Mutations in a minibinder designed against 3-hydroxyacyl-CoA dehydrogenase

Target, 3-hydroxyacyl-CoA dehydrogenase from Actinomycetes (possibly a single domain): MPEHDVLRTDLPDPGPWAALLARAIVEVVTGARQAPQLRRWLLPDLYAALVGVHLSPCARGTTPIHVRTCAIDEKHTEVAVIVATATRTYALALRLEEYRGRWMTTALELA

Starting binder, 73 residues: MIKYYFSFDREKLTKEEVLEKAKKSKSKVYVEKFVPNGKYEIIIFIEDGILYLFIIDLETDDVVINREIRLKQ

The site lay mainly on the target's strands, where nonpolar Ile72, Ala80, Ile82 and Ala91 were accompanied by polar His66, Arg68, Glu78, Arg95 and Glu109. All structures and effects on binding described here were computed, not measured in a laboratory. Each round mutated the best design so far.

Round 1. I2K and S7K replaced loop residues that grazed the target, and I65R a strand residue lying on target Ala91, Glu109 and Ala111. The set seemed to diminish predicted affinity. No reliable pose emerged, perhaps because arginine suited the two alanines poorly.

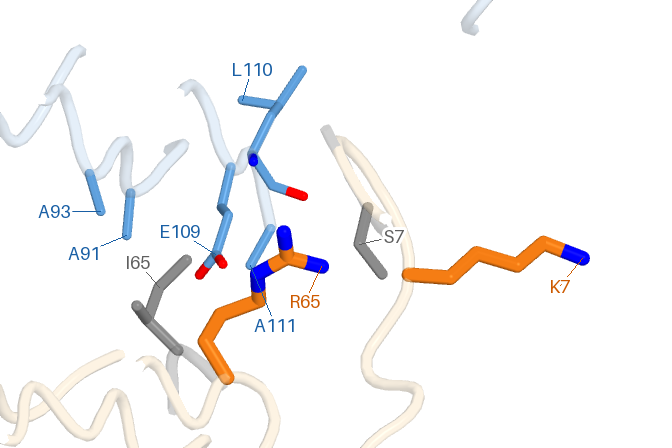
I65R and S7K near target Ala91, Glu109 and Ala111, with old side chains gray, new ones orange and target residues blue. Dashes in these pictures mark polar contacts in a single prediction; only those that persist from model to model count as bonds in the text.

Round 2. Y5S, R10K and Y30F altered a marginal contact, a salt bridge to target Glu109 and packing on target Arg68, respectively. They left an equally good binder in the prediction and were not kept. Binder Phe30 still met Arg68, while Lys10 lost the bridge, which was apparently dispensable.

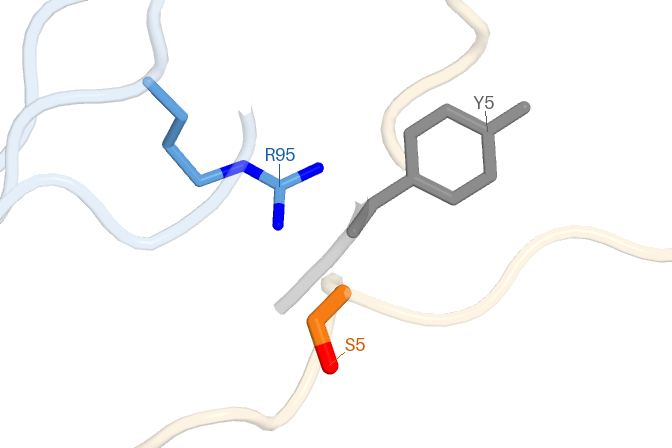
Y5S beside target Arg95, with the old binder overlaid on the new pose.

Round 3. Y4D replaced a loop tyrosine on target Leu43, Asp45 and Leu46, while I46F and I69V changed strand residues near target Ile72 and on Glu78 and Arg95, respectively. If tested, the variant would be expected to match the best design so far, which was retained. Binder Asp4 paired with Arg95 and Phe46 covered target Cys70 and Ile72, possibly offsetting lost packing.

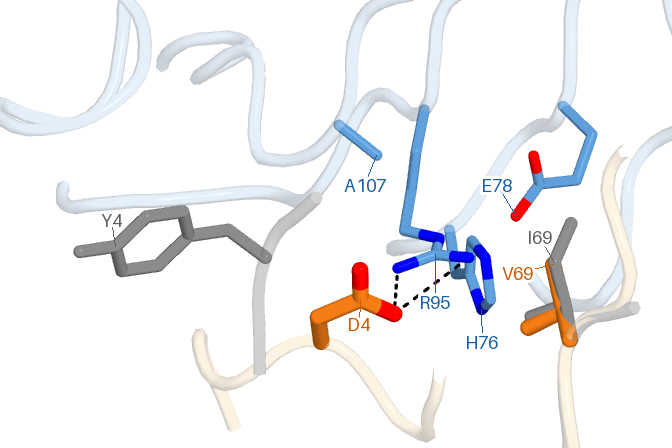
Y4D and I69V near target Glu78 and Arg95, with the old binder overlaid on the new pose.

Round 4. Y4F and Y40F removed hydroxyls from tyrosines hydrogen-bonded to target Asp45 and the Thr89 backbone, respectively; V31E changed a residue without steady contact. Together they seemed to enhance predicted affinity and were carried forward. The pose shifted, placing binder Phe4 on target Val53 and Phe40 across Ile82, Thr89, Tyr90 and Ala91. These largely nonpolar surfaces plausibly favored plain rings.

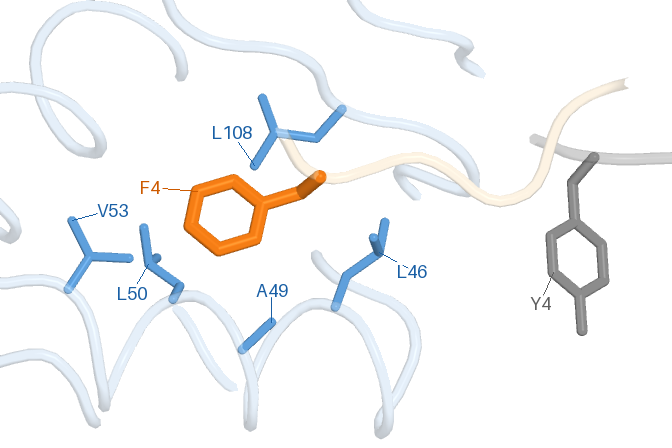
Y4F near target Leu46, Val53 and Leu108, with the old binder overlaid on the new pose.

Round 5. Y30F, L51E and I69T changed strand residues touching target His66 and Arg68, Cys70, and Ile72 and Glu78, respectively. They left a much weaker predicted binder. Binder Thr69 hydrogen-bonded to Glu78, but Phe30 lost a bond to His66, and Glu51 sat close enough to Glu78 to suggest repulsion.

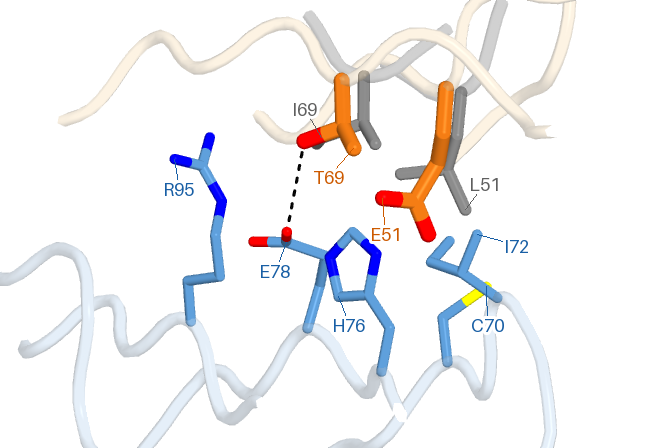
I69T and L51E near target Cys70, Ile72 and Glu78.

Round 6. K3M altered a glancing loop contact, E32Q a hydrogen-bond partner of target His66, and R67H a salt-bridge partner of target Glu78. If tested, the variant should fall far behind the best design so far, by prediction. No dependable pose was found; shorter, mostly neutral histidine probably could not sustain the bridge.

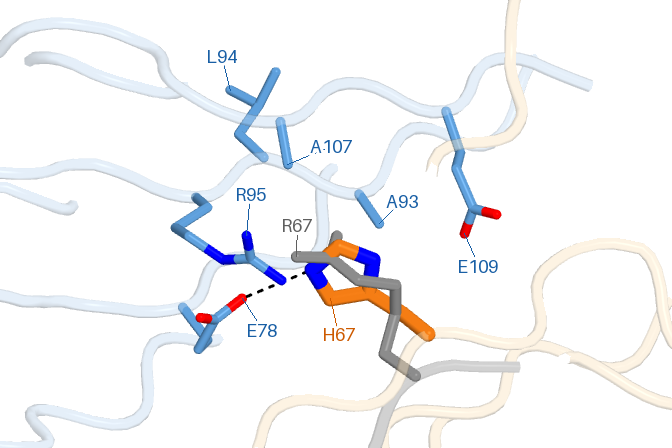
R67H near target Glu78, Arg95 and Glu109.

Round 7. M1E changed the free terminus, while I55P and V64I replaced strand residues resting on target Ala91 and Ala111. The set seemed to diminish predicted affinity sharply. The binder could not be placed confidently, possibly because proline, lacking an amide hydrogen, disrupted its sheet.

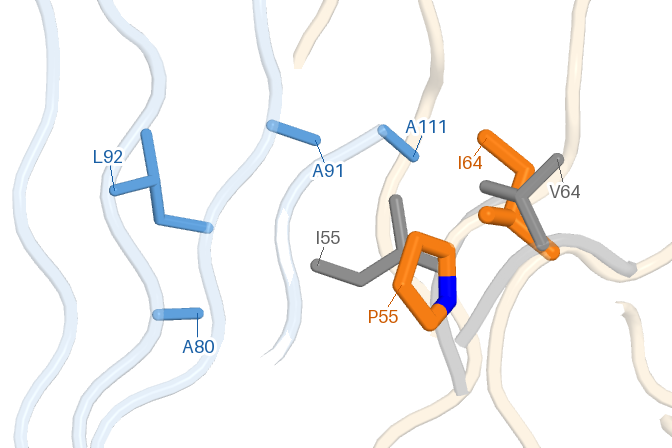
I55P and V64I near target Ala91 and Ala111, with the variant overlaid on the earlier pose.

Round 8. K39A changed a loop residue without steady contact, I44T a strand residue on target Cys70, and K72P a salt-bridge partner of target Asp73. They left a stronger predicted binder and were kept. Binder Thr44 still touched Cys70 and added a hydrogen bond to target Arg68, while Pro72 lay on target Ile72. Either gain might have outweighed the lost bridge.

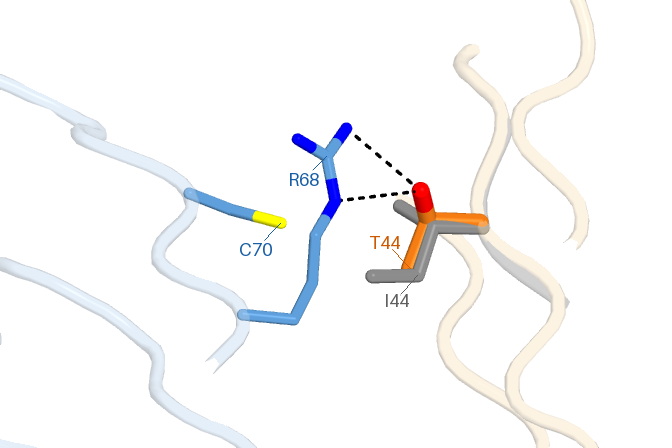
I44T beside target Arg68 and Cys70.

Round 9. F34D alone replaced a loop ring lying on target His66 and Ile82. If tested, it would be expected to surpass the best design so far, and it was adopted. Binder Asp34 still touched Ile82, Glu32 packed against target Arg68, and Asn37 and Ala39 gained contacts with target Thr89. Removing the ring may have let the loop settle closer.

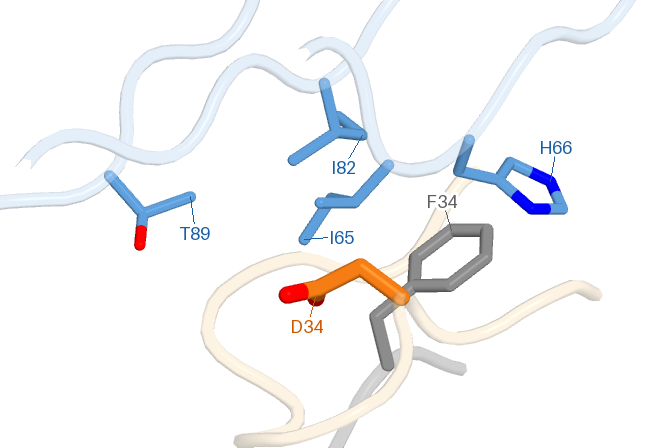
F34D near target His66, Ile82 and Thr89.

Round 10. K3I, Y5A and F6Q changed N-terminal loop residues touching target Glu109, Leu43 and Leu46, and Leu108 and Glu109, respectively. They seemed to enhance predicted affinity and were carried forward. Binder Ile3 remained on Glu109, Ala5 only brushed Leu108, and Gln6 made no lasting contact. These reduced contacts did not explain the gain.

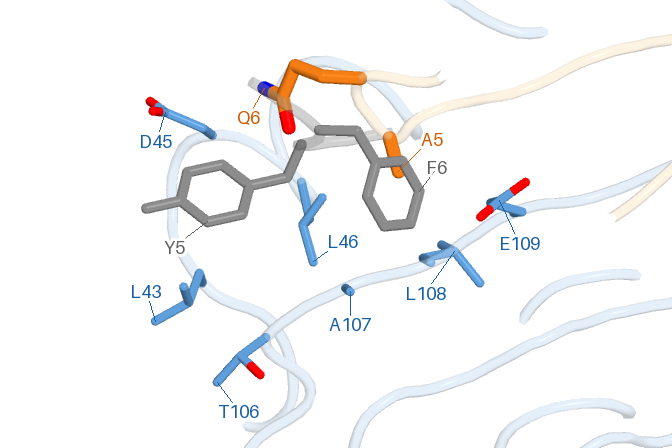
Y5A and F6Q near target Leu43, Leu46, Leu108 and Glu109.

Round 11. M1Q and P36I changed residues with little or no contact, and I42V shortened a strand residue on target Arg68, Ala80 and Ile82. They left a weaker predicted binder. Binder Ile36 reached target Ile65, His66 and Ile82, but Asp34 left Ile82 and Val42 no longer reached Ala80, possibly opening a gap.

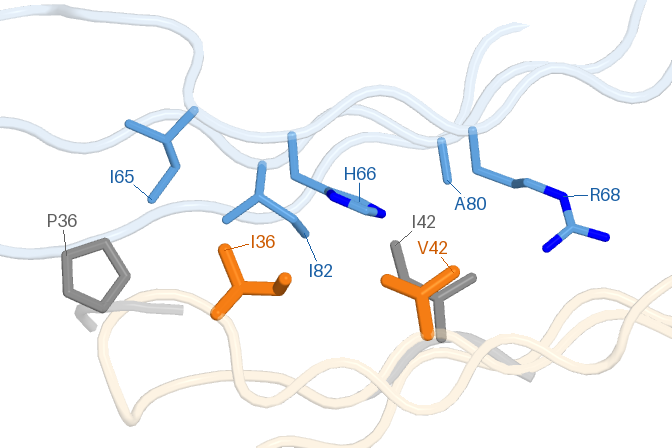
I42V and P36I near target His66, Ala80 and Ile82.

Round 12. F40V replaced the ring spanning target Ile82 and Thr89 to Ala91, I55L a contact with Ala91, and P72N one with target Ile72. If tested, the variant would be expected to trail the best design so far by a wide margin. No reliable pose emerged; valine was probably too small for the ring's patch.

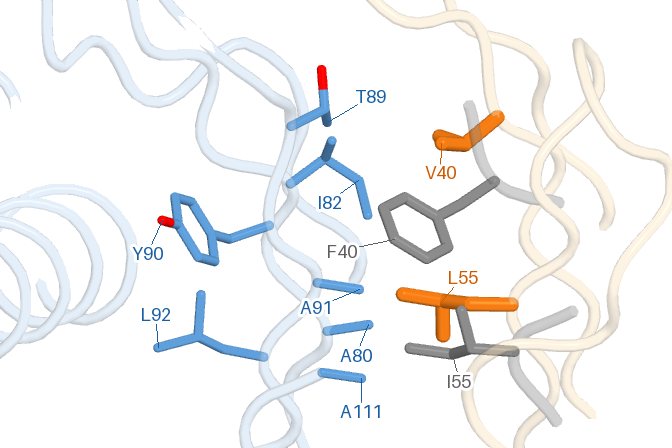
F40V and I55L near target Ile82, Tyr90 and Ala91.

Round 13. N37Y replaced a hydrogen-bond partner of target Thr89, F40L the same ring, and I65E a residue on target Leu92, Ala93 and Glu109. They seemed to diminish predicted affinity greatly. The pose was again uncertain. Lost aromatic packing, or a charge at binder position 65 as in round 1, could have contributed.

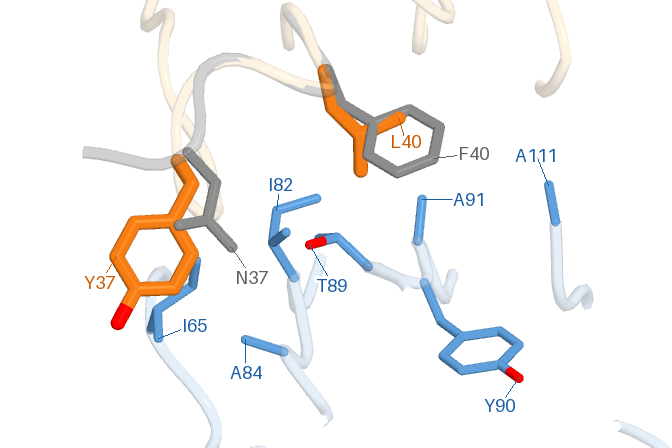
F40L and N37Y near target Ile82, Thr89 and Tyr90, with the variant overlaid on the earlier pose.

Round 14. A5P and R70E changed residues skimming target Leu108 and Ile72, and L71M one packed on Ile72. They left an equally good predicted binder and were not kept. Binder Pro5 met target Asp45, Leu46 and Ala49, and Met71 stayed on Ile72, suggesting tolerant edges.

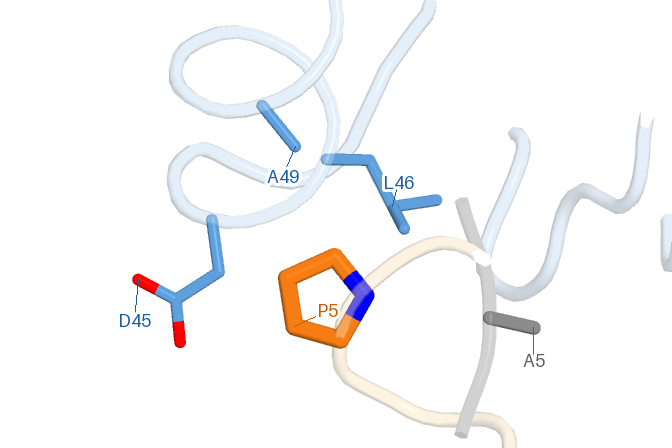
A5P near target Asp45, Leu46 and Ala49, with the old binder overlaid on the new pose.

Round 15. F4L replaced a ring now nestled among target Ala49, Leu50, Val53, Leu108 and Leu110. E32D shortened a partner of target His66 and Arg68, and R67Y replaced the arginine bridging target Glu78 and Glu109. If tested, the variant would be expected to lag behind the best design so far. Binder Asp32 kept its polar bonds, but Leu4 lost steady contact and Tyr67 traded both bridges for a hydrogen bond to Glu78 and packing on target Ala93. Either loss could have mattered.

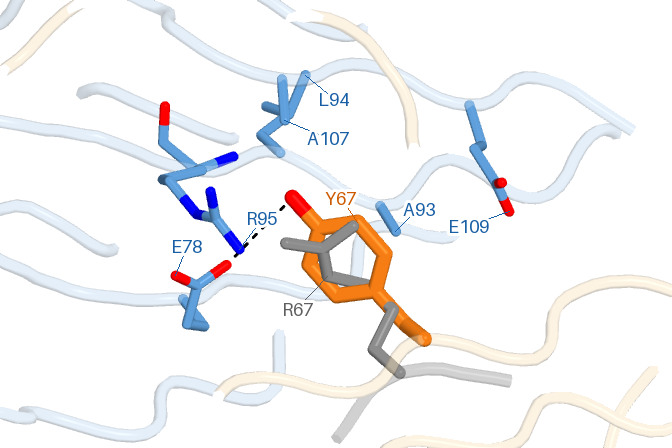
R67Y near target Glu78, Ala93 and Glu109.

Round 16. A5S, Y30F and D34E changed residues grazing target Leu108, lying on Arg68, and lying on Ile65 and Ile82, respectively. They seemed to diminish predicted affinity. Binder Ser5 remained marginal and Phe30 stayed on Arg68, while Glu34 lost contact, perhaps being too long for this loop position.

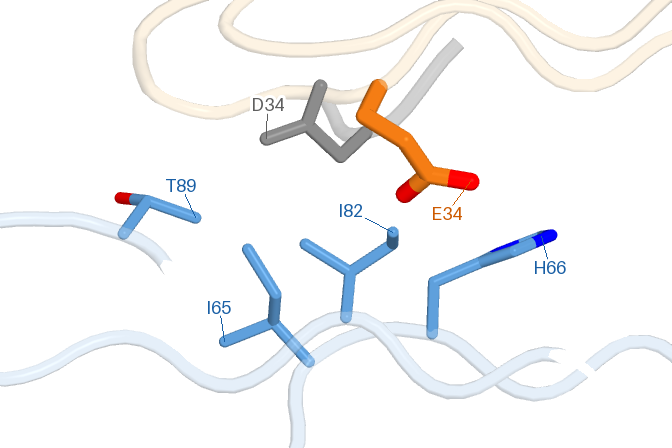
D34E near target Ile65, His66 and Ile82.

Round 17. D34T, I42V and P72A replaced residues on target Ile65 and Ile82, on Arg68, Ala80 and Ile82, and on Ile72, respectively. They left a weaker predicted binder. Binder Thr34 and Ala72 lost steady contact and Val42 retained only Ile82, so thinner packing was a likely cause.

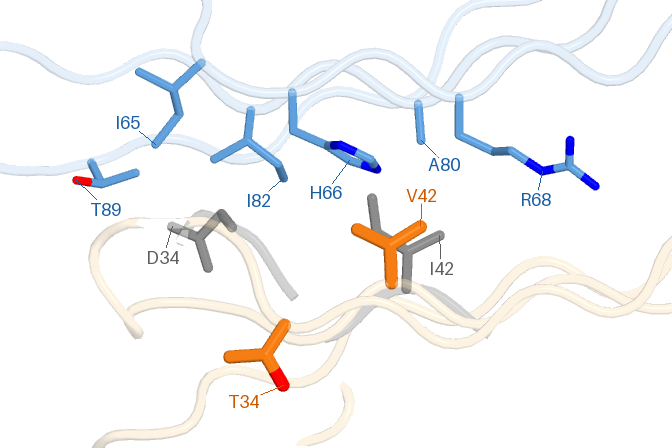
I42V and D34T near target Arg68, Ala80 and Ile82.

The best design overall came from round 10 and combined K3I, Y4F, Y5A, F6Q, V31E, F34D, K39A, Y40F, I44T and K72P. It was predicted to bind far better than the start, with a confidently modelled interface.

Final binder: MIIFAQSFDREKLTKEEVLEKAKKSKSKVYEEKDVPNGAFEIITFIEDGILYLFIIDLETDDVVINREIRLPQ

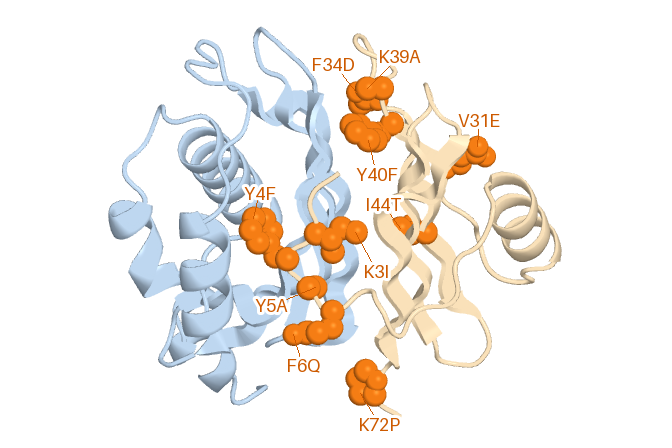
The final complex, with the target pale blue, the binder pale orange and mutated side chains as orange spheres.

The predictions favored phenylalanines at binder positions 4 and 40, the first among target Leu50, Val53 and Leu108 and the second across Ile82 and Tyr90. They also favored isoleucines at 42, 55 and 65 over the target's alanine-rich strands, and binder Pro72 on target Ile72. The preferred polar contacts joined binder Glu32 to target His66 and Arg68, Thr44 to Arg68, Asn37 to Thr89, and Arg67 to Glu78 and Glu109.

Only aspartate in place of phenylalanine at binder position 34 was shown to help in isolation; all other preferences were inferred from grouped mutations. On that evidence, the predictions argued against shrinking binder Phe4, Phe40 or Ile42 in the final pose, replacing Arg67, charging position 65, placing an acid beside target Glu78, or putting proline in the strand at position 55.